# Nanobody design against a Paenibacillus DUF4878 domain-containing protein

Target, a DUF4878 domain-containing protein from an unclassified Paenibacillus: MLDGFRTIKQQKLSDDPELNSVVVSYLDDFNDIYKWSEYASDDFIAKVYMWCSGDTSESKTIDEMKALYAEISKETANITDYEINEMNKINADEYEVVVYRSWDNGSDDTAVYSMIKMDGVWKVDDRY

Starting binder, a 112-residue nanobody (VHH): EVQLVESGGGLVQAGGSLRLSCVASGILPDGDLLAWYRQPPGNERDWVATIVNSYERYADSVKGRFTVSRDNAKNTLYLQMNSLEPEDTATYYCWDFQRNIWGQGTLVTVSS

Modelled complex:
């Protein structure tokens, strides 16, 4: 039996190779905020922190937010696989990306990420 | 796929207790981060409590009075609310972080 076999499905990518690289890198690094945060806006990092911690205070730096999220995320499930199902252009500087995700707790879901181009660089900016 | 449904809200006098339930239509496996939020009338939605596995965190305004818990066998998240105050009047929502899904809410009214 192929118990060690890992299936990575072909991704449905856009015509923009830099956007594609950012989306794939974010998803490949999803389980480590110190890595995926390189591909995300500060606003998205703050949103993820607030969603997990409930802390709406304005007193924490981005590095402090990452550290607390990293501690909380030791308790959360990790993704084991993903499939990019759609990359939908909204305008020149904005895409929505539909991603199917499999988790190590046996669950799966679909998320929609908002990608925005900030100062010439694509970043993950929101998740619906 | 997964839907969340809150229940247990109602009218209660100050000092009273209520237990809210949030039942999921699908499996709520270990490692999902779940939360309670509330929206007081005419105000924005405020965080109340978070639970993931053994990690629990509470807003300062409810600490010591509210307890979050979960029953994995029943796919249910609970919020035990004691020593209720009129300021706790709100619609209470449960939320799943991983899936970014909200319940429809259950209204709690605390009268003086």
């Amino acid at each position: 039996m192929l118990d060690g076999f890992r299936t990575i499905k072909q991704q449905k990518l856009s015509d923009d190779p830099e956007l594609n690289s950012v989306v794939v890198s974010y998803l490949d690094d999803f389980n480590d905020i110190y890595k995926w945060s390189e591909y995300a806006s500060d606003d998205f990092i703050a949103k993820v922190y607030m969603w997990c911690s409930g802390d709406t205070s304005e007193s924490k730096t981005i590095d402090e937010m990452k550290a607390l999220y990293a501690e909380i995320s030791k308790e959360t499930a990790n993704i084991t696989d993903y499939e990019i199902n759609e990359m939908n252009k909204i305008n020149a500087d904005e895409y929505e990306v539909v991603v199917y995700r499999s988790w190590d707790n046996g669950s799966d879901d679909t998320a929609v990420y908002s990608m925005i181009k900030m100062d010439g660089v694509w970043k993950v900016d929101d998740r619906y | 796929e997964v839907q969340l449904v809150e229940s247990g809200g109602g009218l209660v006098q100050a000092g009273g207790s209520l237990r809210l339930s949030c039942v999921a239509s699908g499996i709520l496996p270990d490692g999902d981060l779940l939360a309670w939020y509330r929206q007081p009338p005419g105000n924005e939605r405020d965080w109340v409590a978070t639970i993931v596995n053994s990690y629990e965190r509470y807003a300062d305004s409810v600490k010591g009075r509210f307890t979050v818990s979960r029953d994995n066998a029943k796919n249910t998240l609970y919020l035990q609310m004691n020593s209720l105050e009129p300021e706790d009047t709100a619609t209470y929502y449960c939320w799943d972080f991983q899936r970014n899904i909200w319940g429809q809410g259950t209204l709690v009214t605390v009268s003086s």

The site combined two helical stretches of the target, around Trp51 and Ile72, with the loop residues Thr76, Ala77 and Asn105 and the strand residues Arg101, Trp103, Arg127 and Tyr128. The nanobody's CDR1 lay by the loops, CDR2 against the helices, and CDR3 between target Trp51 and the strands. Numbering runs sequentially along each chain and follows no antibody scheme.

All structures were modeled, and every verdict on binding is a prediction from those models, not a measurement. Each variant was made from, and compared with, the best design so far, called the incumbent.

## 1. p.Gly31Leu

With p.Gly31Leu in CDR1, the nanobody was predicted to bind worse. Gly31 had formed a backbone-to-backbone hydrogen bond with target Ala77, whereas leucine found no lasting partner. Binder Asp30 also lost its bond to target Asn105, and binder Val52 left target Glu75 and Thr76. The loop may have needed glycine's small size or flexibility to sit properly.

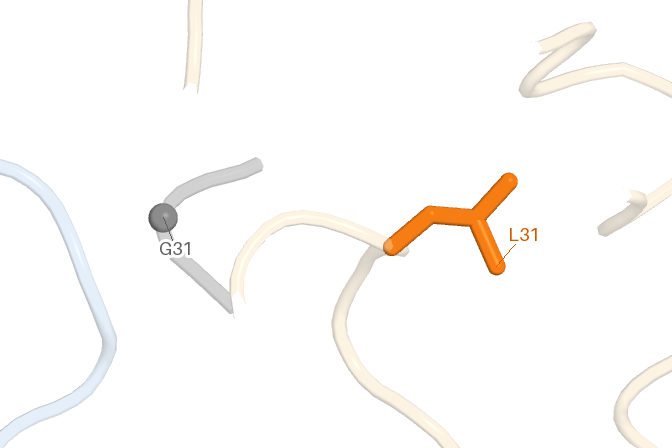
The p.Gly31Leu site with the old binder laid onto the new pose, in the close-up colors of gray for the old side chain, orange for the new and blue for target residues, none of which is near enough to draw here. Throughout, dashed lines are the polar contacts of just the one model drawn; the description keeps to bonds found in a majority of the models.

## 2. p.Pro29Ser/p.Val52Ile/p.Tyr55Gly/p.Asn100Gln

The predicted effect of p.Pro29Ser/p.Val52Ile/p.Tyr55Gly/p.Asn100Gln, spanning all three CDRs, was strongly negative. Pro29 had rested on target Asn105, Val52 on Glu75 and Thr76, Tyr55 on Ile72, and Asn100 on Tyr128. The variant could not be placed reliably on the target, so its contacts were unknown. Removing the ring at 55 was a plausible cost, but no mutation could be blamed individually.

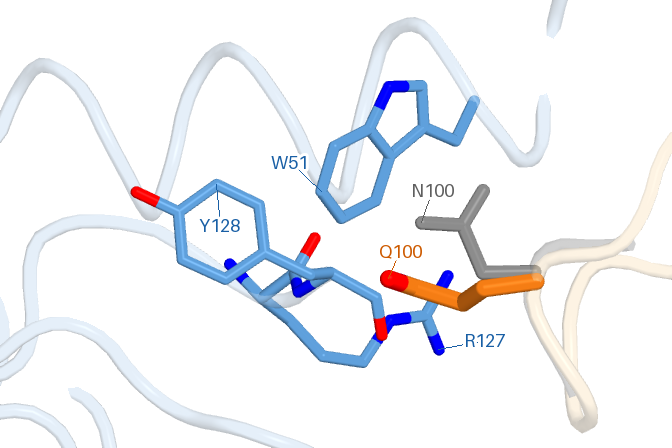
The p.Asn100Gln site, with the variant laid onto the earlier design's pose, beside target Trp51, Arg127 and Tyr128.

## 3. p.Pro29Gln

The CDR1 mutation p.Pro29Gln left predicted binding about the same. Glutamine lay against target Asn105, as proline had, and added a hydrogen bond to its backbone. Such a bond may only repay the cost of displacing water and giving up proline's rigidity. The starting design remained the incumbent.

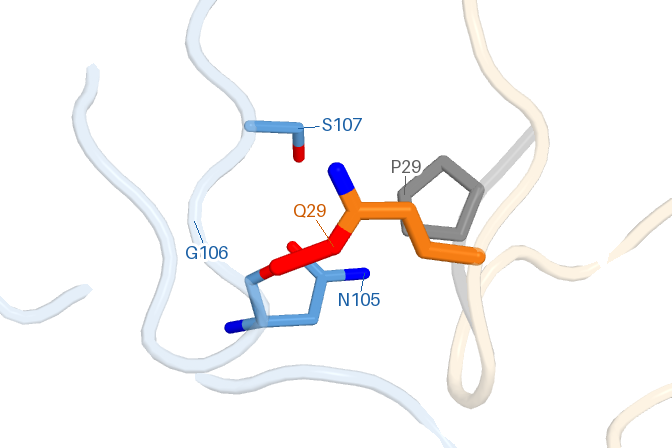
Close-up of p.Pro29Gln with target Asn105, Gly106 and Ser107.

## 4. p.Gln98Tyr

In CDR3, p.Gln98Tyr had a roughly neutral predicted effect. Gln98 had touched target Trp103 and made backbone hydrogen bonds to Arg101 and Arg127. Tyrosine kept the Trp103 and Arg101 contacts, reached Phe30 and Thr76, and hydrogen-bonded to Thr76, but lost the Arg127 bond. These changes apparently balanced out, and the mutation was not kept.

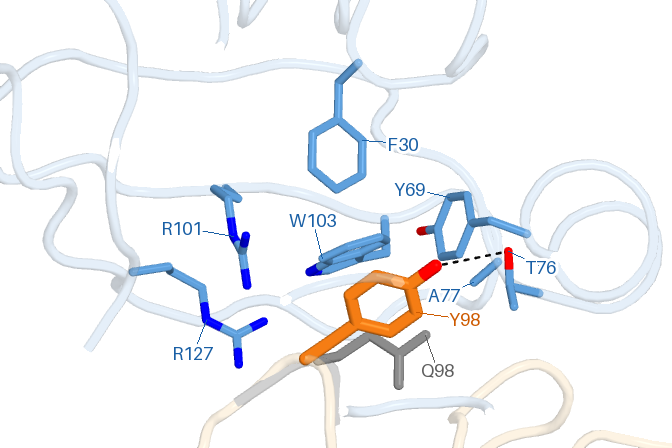
Close-up of p.Gln98Tyr among target residues including Phe30, Thr76, Arg101, Trp103 and Arg127.

## 5. p.Gln98Phe

The variant carrying p.Gln98Phe was expected to be a stronger binder and became the incumbent. Like tyrosine, phenylalanine nestled against target Phe30, Thr76 and Trp103, keeping glutamine's backbone bond to Arg101 but not to Arg127. The rings differ only by a hydroxyl, which suggests that this partly aromatic pocket preferred a wholly nonpolar occupant.

Elsewhere, binder Tyr37 gained a bond to the backbone of target Trp51, and binder Phe97 reached target Tyr69. Binder Leu33 and Phe97 left target Cys52, and binder Asp32 lost its bond to target Asn105.

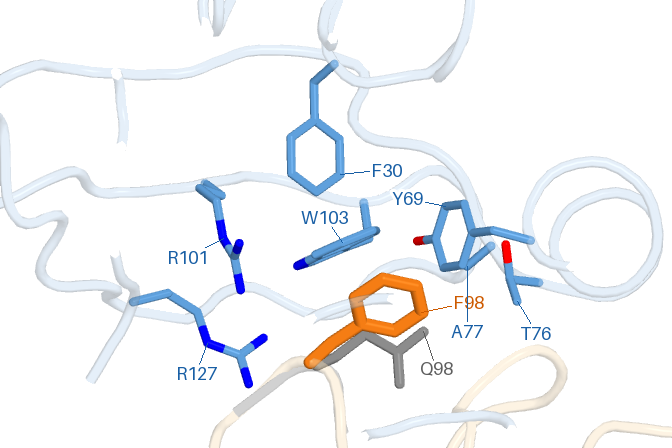
Close-up of p.Gln98Phe with target Phe30, Tyr69, Thr76, Ala77, Arg101, Trp103 and Arg127.

## 6. p.Gly31Arg/p.Thr50Trp/p.Trp95Leu/p.Phe97Trp

By the model, p.Gly31Arg/p.Thr50Trp/p.Trp95Leu/p.Phe97Trp made the nanobody far less likely to bind. In CDR3, Leu95 gave up tryptophan's contact with target Trp51, while Trp97 stayed on Trp51 but traded Tyr69 for Val48. In CDR2, Trp50 kept threonine's bond to the backbone of target Cys52 and reached Ile72, which binder Tyr55 vacated. Arg31 retained the bond to target Ala77 and formed a salt bridge with Asp104.

Disturbed aromatic packing around target Trp51 and crowding near Ile72 were both plausible causes, but the mutations were not separated.

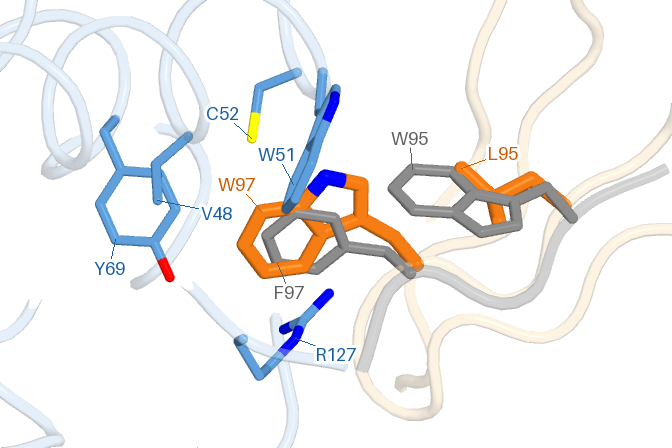
Close-up of p.Trp95Leu/p.Phe97Trp with target Val48, Trp51, Cys52, Tyr69 and Arg127.

## 7. p.Ser54Arg

Predicted binding was essentially unchanged by p.Ser54Arg in CDR2. Serine had only grazed target Glu75, and arginine did the same. A nearby opposite charge did not produce a salt bridge, probably because this position lay at the rim of the interface.

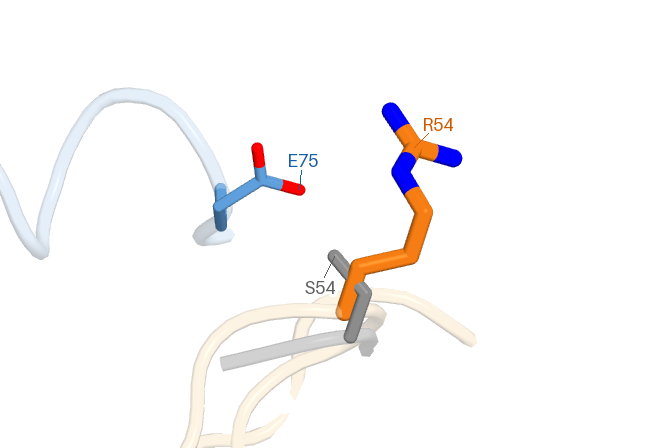
Close-up of p.Ser54Arg with target Glu75.

## 8. p.Tyr55Phe

The neighboring mutation, p.Tyr55Phe, also had a neutral predicted effect. Phenylalanine preserved tyrosine's packing against target Ile72 and additionally touched Glu75. The hydroxyl therefore seemed dispensable, with the ring supplying the useful surface. The incumbent kept Tyr55.

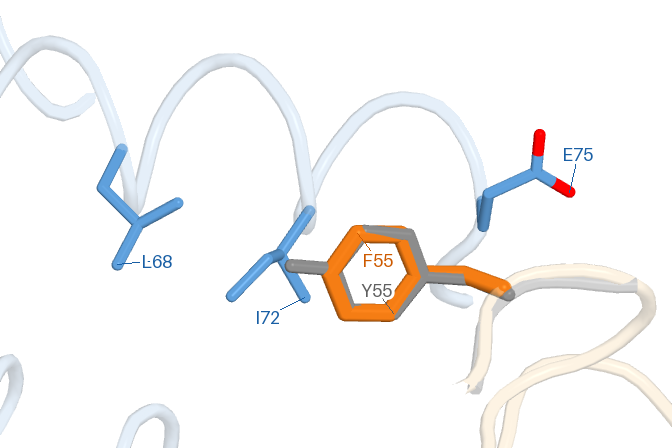
Close-up of p.Tyr55Phe with target Leu68, Ile72 and Glu75.

## 9. p.Asn100Leu

With p.Asn100Leu in CDR3, the nanobody was predicted to bind about as well as the incumbent. Asparagine had leaned on target Tyr128 and hydrogen-bonded to its backbone; leucine replaced that bond with packing across Arg127 and Tyr128. Binder Tyr55 gained contact with target Glu75, while binder Phe98 slipped away from target Phe30. The extra nonpolar surface offered no evident net benefit.

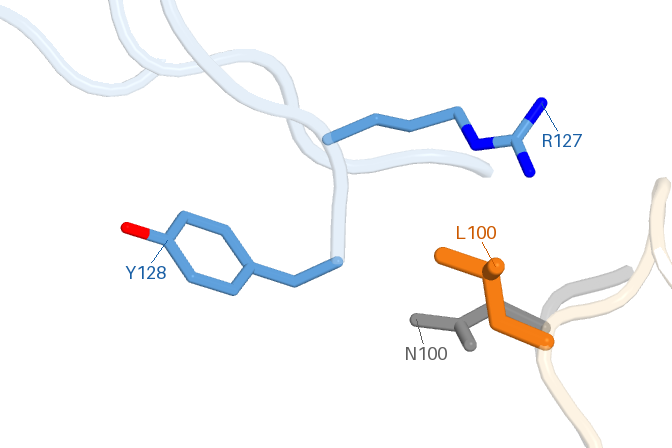
Close-up of p.Asn100Leu with target Arg127 and Tyr128.

## 10. p.Gly31Phe

The CDR1 variant p.Gly31Phe was expected to be a weaker binder. The ring settled on target Thr76, but glycine's backbone bond to Ala77 disappeared. Binder Asn53 also switched its hydrogen bond from the backbone of target Glu75 to the side chain. Leucine and phenylalanine had now each broken the Ala77 bond and fared worse, suggesting that it mattered more than added packing.

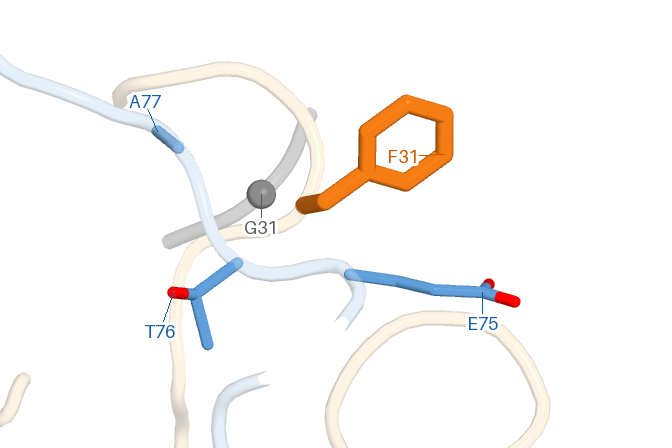
Close-up of p.Gly31Phe with target Glu75, Thr76 and Ala77.

## 11. p.Asn100Asp

Introducing a negative charge through p.Asn100Asp made little predicted difference. Aspartate stayed against target Tyr128 but lost asparagine's bond to its backbone, while binder Arg99 gained a hydrogen bond to target Ser107. Since amide, aliphatic and acidic side chains performed alike, position 100 appeared tolerant.

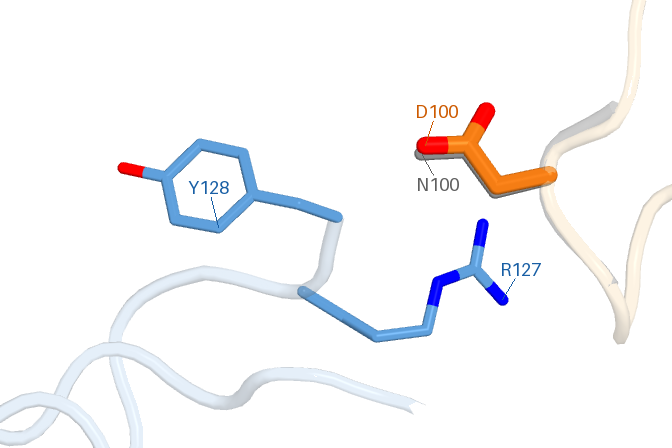
Close-up of p.Asn100Asp with target Arg127 and Tyr128.

## 12. p.Tyr55Arg

The predicted effect of p.Tyr55Arg in CDR2 was negative. Arginine formed salt bridges with target Glu71 and Glu75 but abandoned Ile72, which tyrosine had covered. Charge pairs on a helix surface compete with water and restrain a flexible side chain, so they probably could not replace the nonpolar contact that both tyrosine and phenylalanine provided.

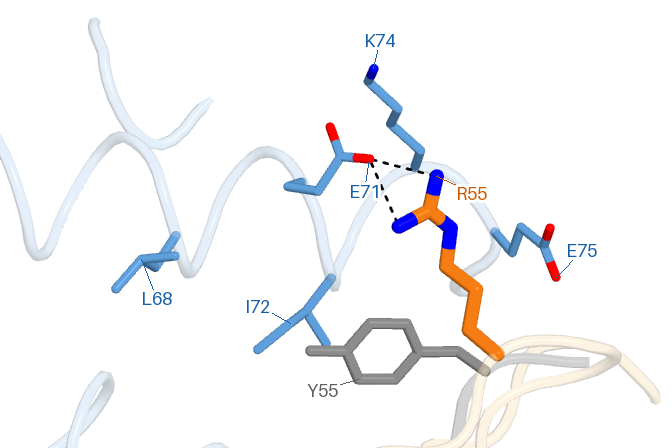
Close-up of p.Tyr55Arg with target Leu68, Glu71, Ile72, Lys74 and Glu75.

## 13. p.Leu28Ile/p.Asp32Thr/p.Tyr55Phe/p.Arg57Leu

Combining p.Leu28Ile/p.Asp32Thr/p.Tyr55Phe/p.Arg57Leu gave a variant predicted to bind better, and all four mutations were carried forward. In CDR1, position 28 still had no stable target contact, and position 32 still only brushed target Asn105. In CDR2, Phe55 extended the ring's packing from target Ile72 to Glu71, and Leu57 lay against Ser53, whereas arginine had touched Leu68. Binder Trp47 and Phe97 gained contact with target Cys52, and binder Asn53 added a bond to target Glu75.

A less polar CDR2 may have fitted the helices more closely. However, p.Tyr55Phe alone had been neutral and the others were not isolated, so the credit belonged to the set.

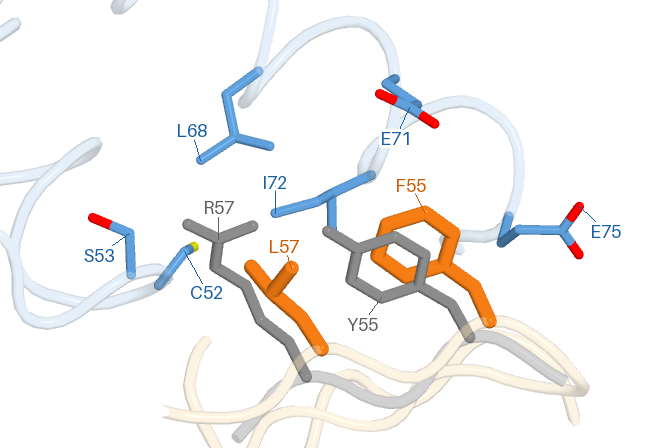
Close-up of p.Tyr55Phe/p.Arg57Leu with target Cys52, Ser53, Leu68, Glu71, Ile72 and Glu75.

## 14. p.Pro29Thr

By the model, p.Pro29Thr in CDR1 left the nanobody less likely to bind. Threonine kept proline's contact with target Asn105 and added a hydrogen bond, but binder Asp30 lost its own backbone bond to that residue. Binder Trp47 also left target Cys52, and binder Asn53 released the backbone of target Glu75. Glutamine had been tolerated on an earlier incumbent, so threonine's branched shape may have unsettled the loop more than the loss of proline did.

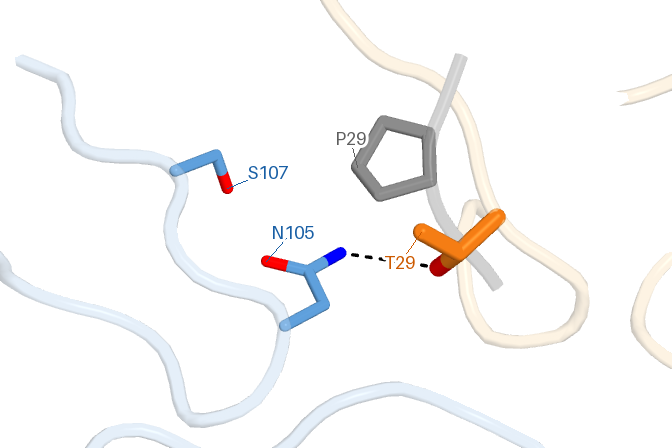
Close-up of p.Pro29Thr with target Asn105 and Ser107.

## 15. p.Thr50Leu

For p.Thr50Leu in CDR2, the predicted effect was positive, and this variant became the incumbent. Threonine had hydrogen-bonded to the backbone of target Cys52; leucine packed against that residue instead. Binder Phe98 also regained a backbone bond to target Arg127. With Cys52 already contacted by binder Trp47 and Phe97, a medium-sized nonpolar side chain probably completed a hydrophobic cluster that was worth more than threonine's bond.

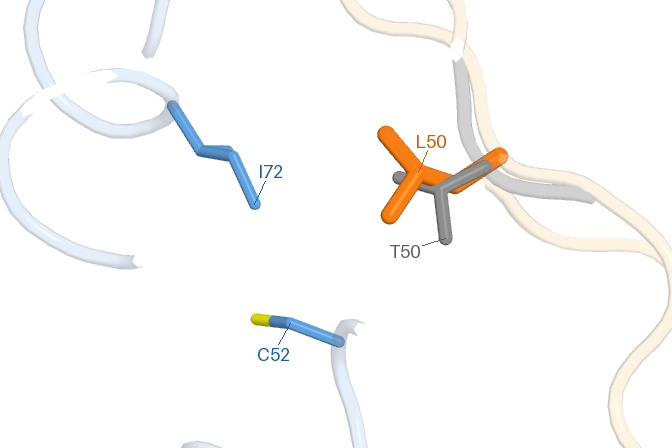
Close-up of p.Thr50Leu with target Cys52 and Ile72.

## 16. p.Arg99Tyr

The CDR3 mutation p.Arg99Tyr was predicted to make binding much worse. Tyrosine lay against target Asp109, as arginine had, and added a bond to the backbone of Asp108, but binder Phe98 lost its bond to target Arg127. These contacts hardly explained so large a drop. Arginine's positive charge may have suited the acidic Asp108 and Asp109, although no salt bridge had been seen.

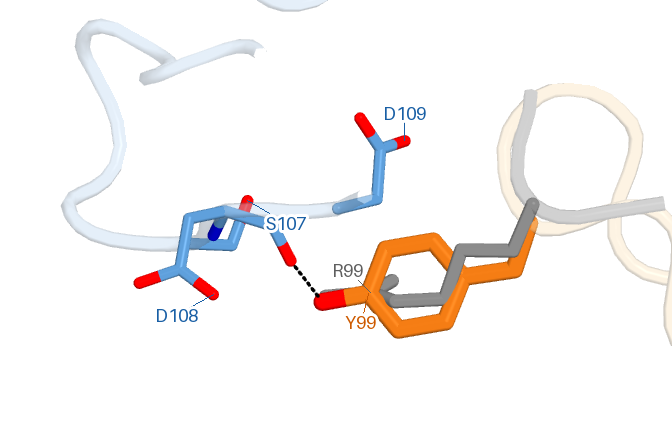
Close-up of p.Arg99Tyr with target Ser107, Asp108 and Asp109.

## 17. p.Leu57Asn

With p.Leu57Asn in CDR2, expected binding stayed about level, and the incumbent was retained. Leucine, by then resting on target Leu68, gave way to an asparagine that hydrogen-bonded to the backbone of Cys52. Binder Asn53 gained packing against target Glu75, while binder Tyr37 lost its bond to target Trp51. Position 57 thus did not seem to require a hydrophobic residue.

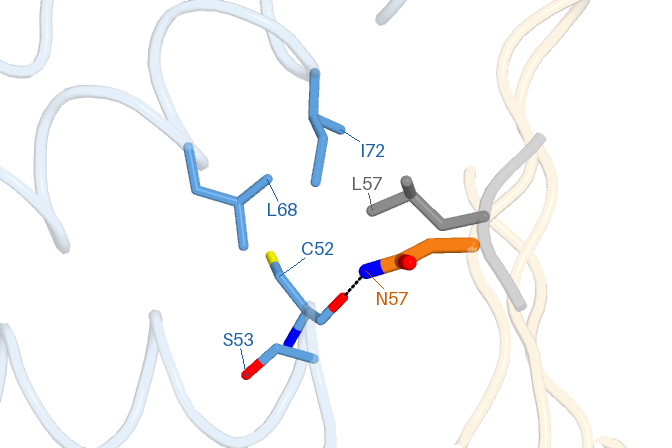
Close-up of p.Leu57Asn with target Cys52, Ser53, Leu68 and Ile72.

## The resulting design

The best design was variant 15, carrying p.Leu28Ile/p.Asp32Thr/p.Thr50Leu/p.Tyr55Phe/p.Arg57Leu/p.Gln98Phe. It was predicted to bind far better than the start, and its interface was modeled with confidence.

Its sequence: EVQLVESGGGLVQAGGSLRLSCVASGIIPDGTLLAWYRQPPGNERDWVALIVNSFELYADSVKGRFTVSRDNAKNTLYLQMNSLEPEDTATYYCWDFFRNIWGQGTLVTVSS

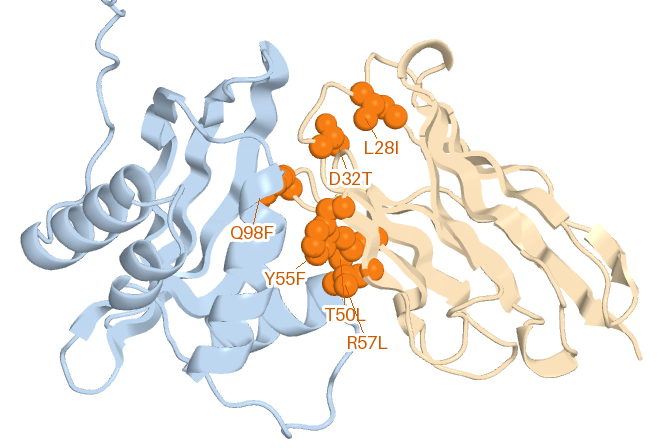
The whole final complex, with the target pale blue, the binder pale orange and side chains that differ from the start as orange spheres.

## What this target wants from a binder

The predictions favored a nonpolar core. The clearest gains came from binder Phe98, against target Phe30, Thr76 and Trp103, and from binder Leu50, against target Cys52. Position 55 did best with an aromatic ring over target Ile72. Binder Trp95 and Phe97 on target Trp51, and framework Trp47 on target Cys52 to Gly54, completed the core, though none was tested singly.

Around it, the model favored glycine at binder 31, bonded to target Ala77, and arginine at binder 99, beside target Asp109. Proline at 29 was not bettered, and CDR3 backbone bonds held target Arg101 and Arg127. Positions 54, 57 and 100 accepted the single substitutions tried and seemed the safest to vary.

The predictions argued against bulky hydrophobic residues at 31, threonine at 29, arginine at 55 and tyrosine at 99. A new hydrogen bond or salt bridge was not enough by itself: the favored designs added nonpolar packing while preserving the backbone bonds that seated CDR1.